# Editing a minibinder against a Streptomyces STAS domain

The binder covered a helix of a STAS domain-containing protein from Streptomyces, along with nearby loops and the edge of a β-strand. This surface combines hydrophobic side chains, several arginines and exposed backbone groups.

Target sequence: MLITHALDRGTLTVKVLHGLDITNRAAVAFQIEALVTTHHPEQVVLELPAGEPGPATLSAMARTQRMCRSLDIAFTVTGAPAHTQEADSQAPERLATGARRDR

Starting 76-residue binder: SELENLSEEELEEYYLARDIIKFVRDAGHEPLTIEEAIKFGRFFVRKMKEKGGGGYYITDKDFDEWLKEFKKIIRQ

This is the structural model for those sequences.
Amino acid sequence: MLITHALDRGTLTVKVLHGLDITNRAAVAFQIEALVTTHHPEQVVLELPAGEPGPATLSAMARTQRMCRSLDIAFTVTGAPAHTQEADSQAPERLATGARRDR
Amino acid sequence: SELENLSEEELEEYYLARDIIKFVRDAGHEPLTIEEAIKFGRFFVRKMKEKGGGGYYITDKDFDEWLKEFKKIIRQ
């Protein structure tokens, strides 16, 4: 699985699950294009995996930006926060992932 | 034969450069050479790192601003 997506109120959020390479960069771009043509979003948010994106990931990003521009769709790229400890200090509703759920 | 001899990483950079050239053209800017597009890819990563030490949010405006900044650097 290369990507996941969520659609909420005209926003298509696409999460790239891990760094891409030459073998899958075109497939990811194609999958994103299919989602855009299926859902007709007002904006696309592309969430990149943690770490520095490599050339294949940047290639998929550039292809997506061009498509969104041509369709007059707002495009935003986000990076996951540096993965510094899963943010185990989050609000209670975000389930602490420590050794205990609440014992 | 040059393409056939490239490593996977070199091929990834080549294809990214091709996409960057298209991105620049679609944005209405003077086209970049392949070499300049490779350099822009590296520049873009540096700008992302400057922005995103704890997470980042890059908009269409940021793409345009960074392209303009890059072109000033290479065309001075």

All structures and binding outcomes here were computed rather than measured. Each step edited the running best and was compared with it, and edits were carried forward only where stated.

## Step 1: Leucine in place of Tyr15

With leucine in place of Tyr15, predicted binding was stronger than in the starting design. Both side chains, on the binder's first helix, lay against target Ile22 and Arg25, so leucine may simply have fitted better. Binder Asp60 also gained a backbone hydrogen bond with target Phe75. The edit was kept.

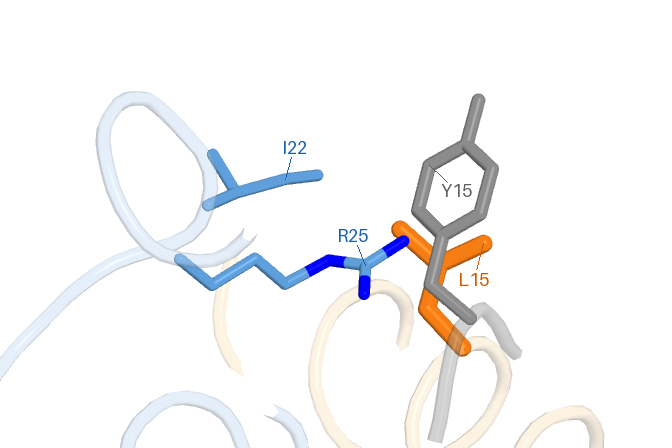
Leucine (orange) in place of Tyr15 (gray), with target Ile22 and Arg25 (blue). Dashes in these pictures mark polar contacts in a single prediction; a bond that most other predictions lack is treated as absent in the text.

## Step 2: Glutamate in place of Phe23

The model suggested that glutamate in place of Phe23 severely hindered recognition of the target. The first-helix ring had rested on target Gln65 and Arg66, and the variant could not be placed reliably. This site may need a broad nonpolar face more than a complementary charge.

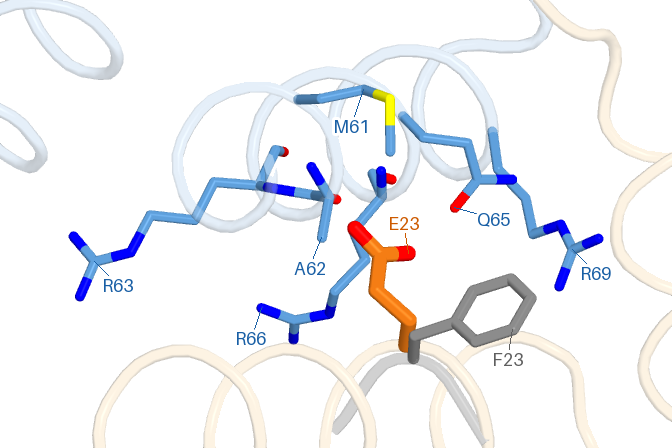
Glutamate in place of Phe23, overlaid on the earlier pose near target Gln65, Arg66 and Arg69.

## Step 3: Asparagine in place of Phe44

With asparagine in place of Phe44, predicted binding deteriorated sharply. Phenylalanine had reached from the second helix to target Met61, whereas asparagine found no lasting partner, and binder Phe63 lost contact with target Phe75. A small polar group probably left this hydrophobic region poorly filled.

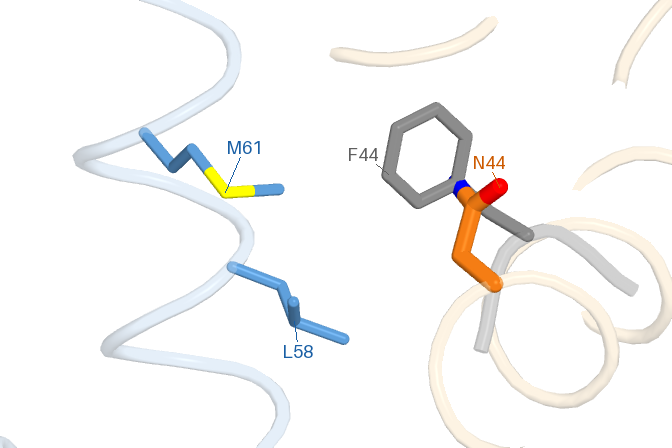
Asparagine in place of Phe44, with target Leu58 and Met61.

## Step 4: Serine in place of Asp19

With serine in place of Asp19, the target was expected to be held far more weakly. The first-helix aspartate had formed salt bridges with target Arg25 and Arg63 and a hydrogen bond with target Ser59. The variant had no dependable pose, but serine presumably lacked the necessary charge and reach.

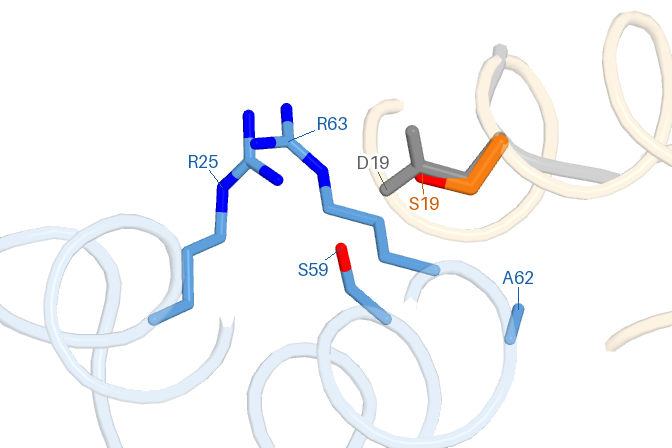
Serine in place of Asp19, overlaid on the earlier pose near target Arg25, Ser59 and Arg63.

## Step 5: Aspartate in place of Lys22, lysine in place of Tyr57

Aspartate in place of Lys22 and lysine in place of Tyr57 together strengthened the modeled interaction. On the first helix, Asp22 formed a salt bridge with target Arg66, where like charges had met before. On the binder's strand, Lys57 preserved the contacts with target Thr76 and Thr78. Charge reversal was the likelier explanation, though neither edit was tested alone. Both were kept.

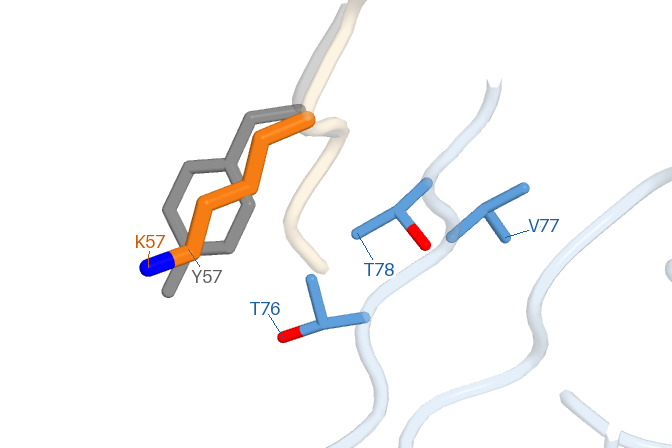
Lysine in place of Tyr57, with target Thr76, Val77 and Thr78.

## Step 6: Isoleucine in place of Glu12, asparagine in place of Asp19

Modeling suggested that, with these first-helix edits, the binder lost much of its affinity. Binder Ile12 still touched target Ile22 but could not reproduce glutamate's hydrogen bond to that residue's backbone. Binder Asn19 remained bonded to target Ser59 but gave up the salt bridges. Either loss could have mattered.

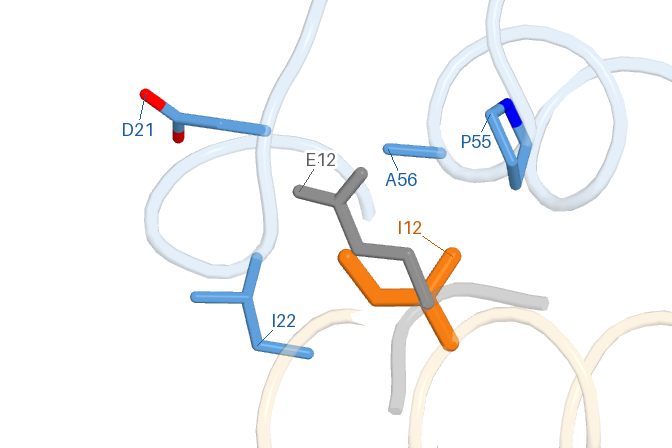
Isoleucine in place of Glu12, with target Ile22, Pro55 and Ala56.

## Step 7: Isoleucine in place of Phe44, leucine in place of Gly53

In this variant, predicted binding was about as strong as in the running best. Binder Ile44 lost target Met61 and only grazed target Leu58. Meanwhile, binder Leu53, in a loop, and nearby Gly55 gained backbone hydrogen bonds with target Gly51 and Gly79, respectively. Gains may have offset losses, and neither edit was kept.

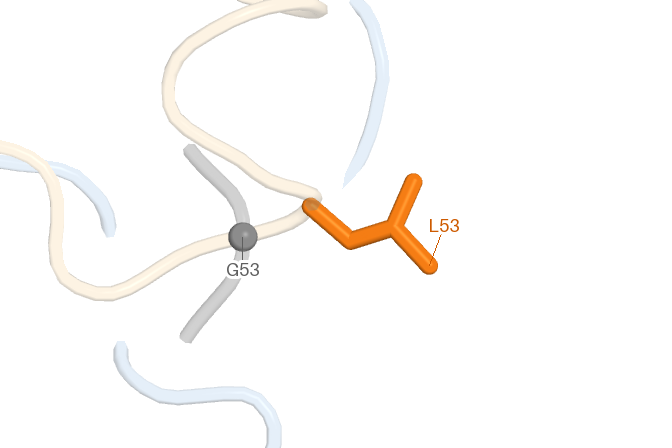
Leucine in place of Gly53, with the old binder overlaid on the new pose.

## Step 8: Asparagine in place of Ile58, serine in place of Asp60

The model suggested that this pair enhanced recognition of the target. On the binder's strand, Asn58 retained the backbone pairing with target Val77, packed against it and added a hydrogen bond to target Gln65. In the following loop, Ser60 kept the bonds to the backbone of target Phe75 but surrendered aspartate's links to target Gln65 and Arg69. The new polar arrangement may have fitted the strand edge better. Both edits were kept.

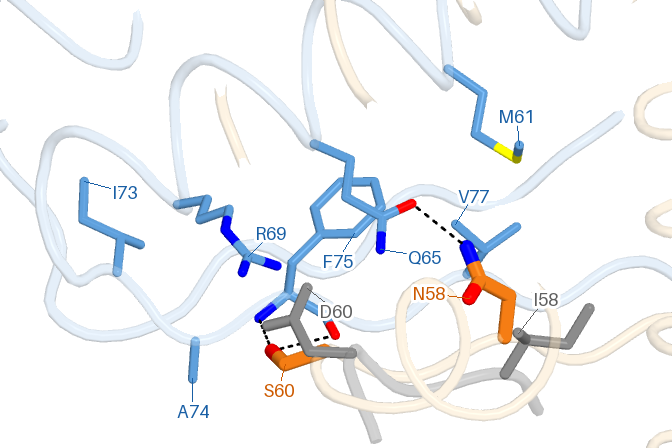
Asparagine in place of Ile58 and serine in place of Asp60, with target Gln65, Arg69, Phe75 and Val77.

## Step 9: Tryptophan in place of Phe23, arginine in place of Tyr56

For this variant, predicted binding deteriorated greatly. Binder Trp23 reached target Met61 and Ala62 but left target Arg69. On the binder's strand, Arg56 lost tyrosine's packing against target Gly51, Glu52 and Pro53 and its backbone bond with target Gly79. Binder Ser60 also lost its bonds to target Phe75, suggesting that the strand pairing had loosened.

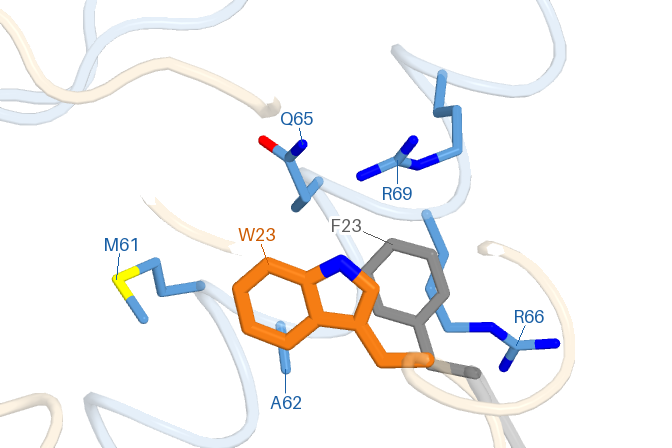
Tryptophan in place of Phe23, with target Met61, Ala62, Gln65, Arg66 and Arg69.

## Step 10: Leucine in place of Phe44, methionine in place of Ser60

Had these edits been adopted, the model indicated, the target would have been held far more weakly. Binder Leu44 lost target Met61, while binder Met60 traded hydrogen bonds for packing against target Gln65, Cys68, Arg69 and Phe75. Binder Asn58 also lost its bond to target Gln65. The added packing apparently could not compensate.

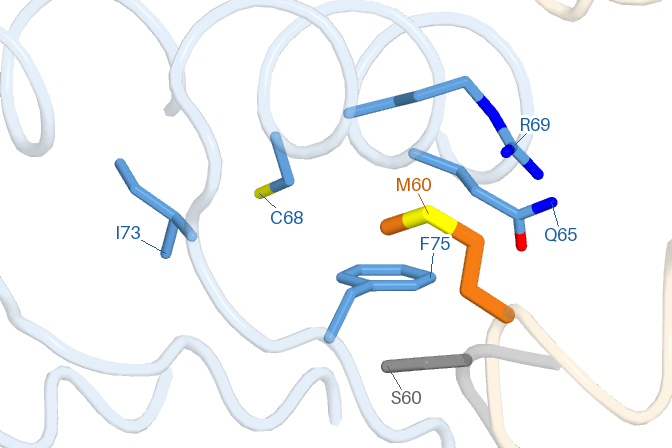
Methionine in place of Ser60 near target Gln65, Cys68, Arg69 and Phe75, with the old binder overlaid on the new pose.

## Step 11: Glycine in place of Asp22, glutamate in place of Asp64

These edits greatly weakened the modeled interaction, and the contacts did not explain why. Binder residue 22 only brushed target Arg66 before and after, and Glu64, on the third helix, preserved the salt bridge with target Arg69. Glycine, with its flexible backbone, may have destabilized the first helix.

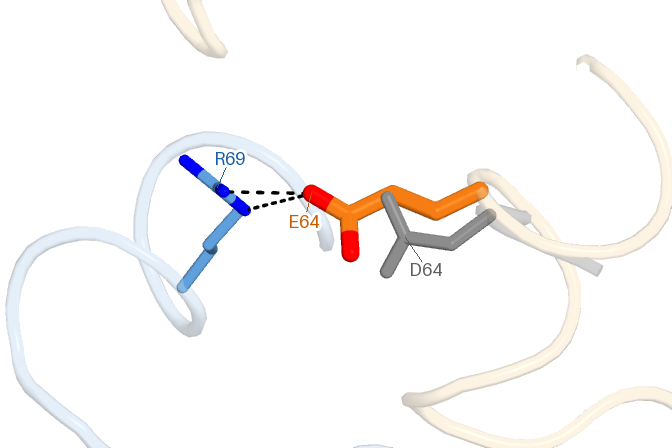
Glutamate in place of Asp64, with target Arg69.

## Step 12: Arginine in place of Glu12

Modeling suggested that, with arginine in place of Glu12, the binder lost a great deal of affinity. Arginine still lay against target Ile22 and Pro55, but contact with target Asp21 and the hydrogen bond to the target backbone disappeared. A carboxylate can accept a bond from a backbone NH and arginine's side chain cannot, which plausibly explained the loss.

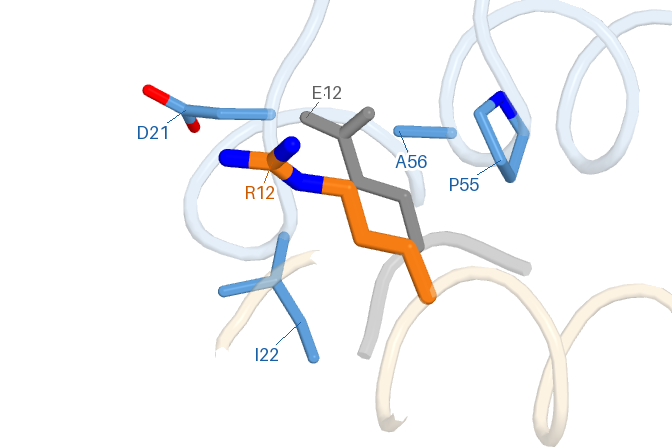
Arginine in place of Glu12, with target Asp21, Ile22 and Pro55.

## Step 13: Proline in place of Glu12, serine in place of Phe44

With proline in place of Glu12 and serine in place of Phe44, predicted binding was far weaker than in the running best. Proline touched only target Pro55, forfeiting the bond to target Ile22, and serine lost target Met61. Both ends of the interface probably suffered, and proline may also have distorted the first helix.

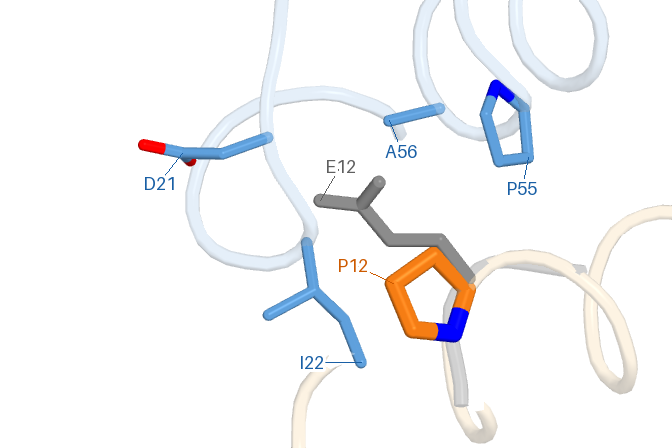
Proline in place of Glu12, with target Asp21, Ile22 and Pro55.

## Step 14: Asparagine in place of Asp19

The model suggested that asparagine in place of Asp19 strongly hindered recognition. The salt bridge with target Arg63 vanished, leaving a hydrogen bond to the backbone of target Ser59. Because asparagine is about the size of aspartate but neutral, this single edit pointed to charge as the important property, consistent with steps 4 and 6.

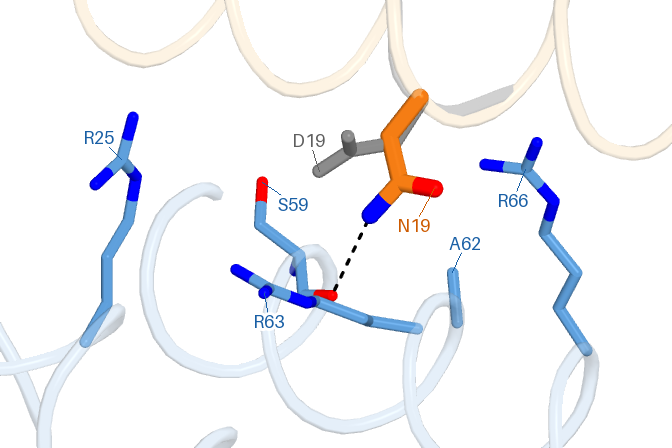
Asparagine in place of Asp19, with target Arg25, Ser59 and Arg63.

## Step 15: Tyrosine in place of Leu15, phenylalanine in place of Asn58

For this variant, predicted binding deteriorated. Binder Tyr15 met the same partners as leucine, but neighboring Leu11 lost target Ile22. Binder Phe58 kept the backbone pairing and lay against target Gln65, Phe75 and Val77, without asparagine's side-chain hydrogen bond. Given step 1, the return to tyrosine probably contributed, so phenylalanine's share remained uncertain.

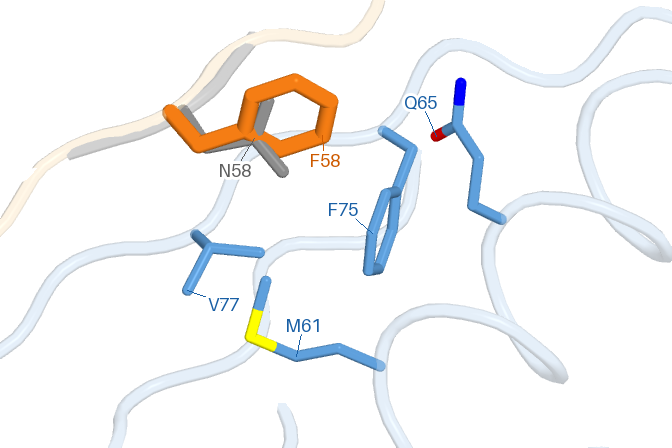
Phenylalanine in place of Asn58, with target Gln65, Phe75 and Val77.

## Step 16: Threonine in place of Asn58

With threonine in place of Asn58, the target was expected to be held about equally tightly. Threonine preserved both packing and backbone pairing with target Val77 but made no hydrogen bond to target Gln65. That bond therefore seemed dispensable when a compact side chain maintained the fit. Asparagine stayed in the running best.

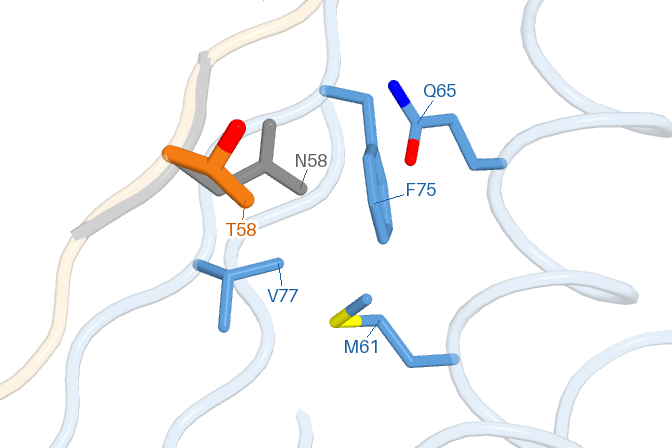
Threonine in place of Asn58, with target Gln65 and Val77.

## Step 17: Glutamine in place of Asn58, leucine in place of Asp64

Together, these edits greatly weakened the computed interaction. Binder Gln58 retained only the backbone bond with target Val77, and binder Leu64 could not form the salt bridge with target Arg69. The bridge from binder Asp19 to target Arg63 also disappeared. Lost charge pairing was a plausible cause, although glutamine's extra length may have contributed.

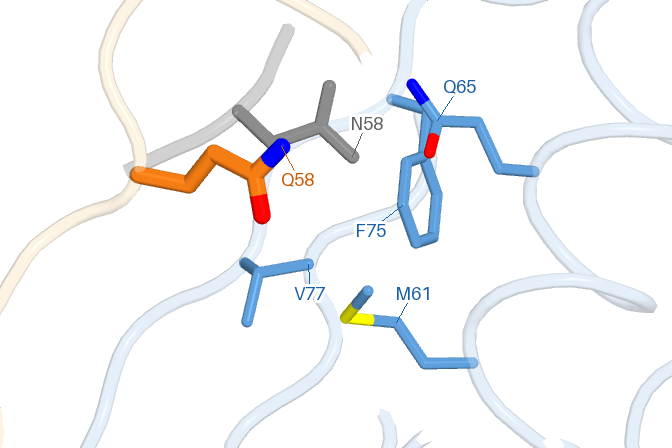
Glutamine in place of Asn58, with target Gln65 and Val77.

## Step 18: Tryptophan in place of Leu15, glutamine in place of Asp22

Modeling suggested that, with this pair, the binder lost affinity. Tryptophan still rested on target Ile22 and Arg25, and glutamine touched target Arg66 more fully than aspartate had, so the contacts offered no clear explanation. Excess bulk at binder position 15 or the missing charge at 22 might have been responsible.

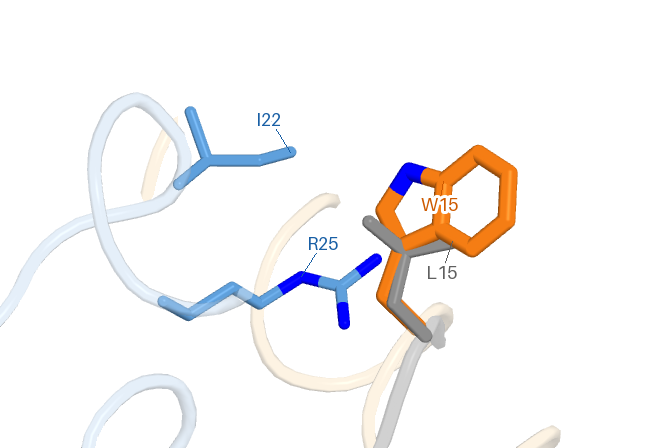
Tryptophan in place of Leu15, with target Ile22 and Arg25.

## Step 19: Lysine in place of Tyr56, leucine in place of Asn58

With these strand edits, predicted binding was far weaker than in the running best. Lysine merely skimmed the target's strand, losing tyrosine's loop packing and its backbone bond with target Gly79. Leucine kept only the backbone bond with target Val77, and binder Ser60 lost its bonds to target Phe75. As in step 9, the pairing seemed to fray, though neither edit was isolated.

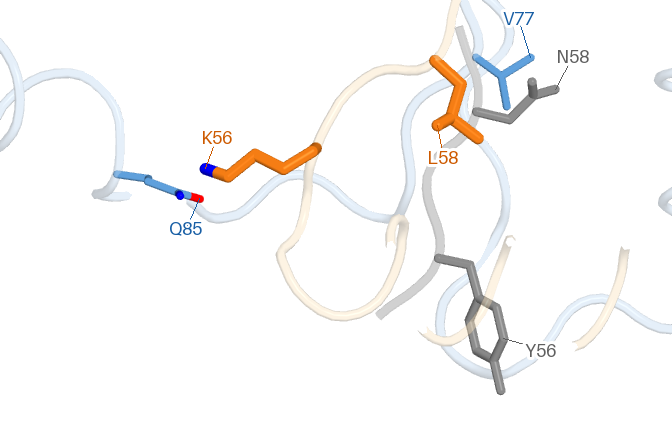
Lysine in place of Tyr56 and leucine in place of Asn58 near target Val77 and Gln85, with the old binder overlaid on the new pose.

## The resulting design

The overall best was the design from step 8, whose predicted binding was far better than the start's and whose interface was modeled with confidence. It carried Leu15, Asp22, Lys57, Asn58 and Ser60.

Final sequence: SELENLSEEELEEYLLARDIIDFVRDAGHEPLTIEEAIKFGRFFVRKMKEKGGGGYKNTSKDFDEWLKEFKKIIRQ

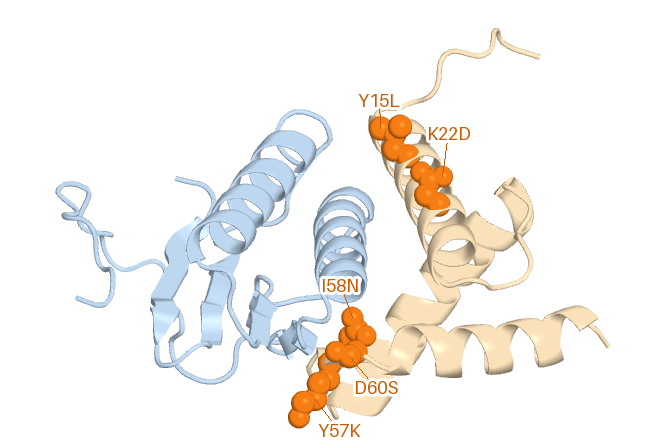
The final complex, with the target pale blue, the binder pale orange and side chains that differ from the start as orange spheres.

## What this target wants from a binder

The predictions favored an acidic first helix with well-placed nonpolar groups. Single edits supported binder Glu12 for bonding to the backbone of target Ile22, and binder Asp19 for pairing with target Arg63. Binder Asp22 and Asp64, near target Arg66 and Arg69, had support only from paired edits. For packing, the model preferred binder Leu15 against target Ile22, binder Phe23 across target Gln65 and Arg66, and binder Phe44 against target Met61.

Along the target's strand, the predictions favored intact backbone pairing, with compact asparagine or threonine at binder position 58 and, on the evidence of paired edits, tyrosine at 56 and serine at 60. They argued against removing the carboxylates at binder positions 12 and 19, replacing the rings at 23 and 44 with polar groups, and gaining side-chain contact at the expense of backbone hydrogen bonds.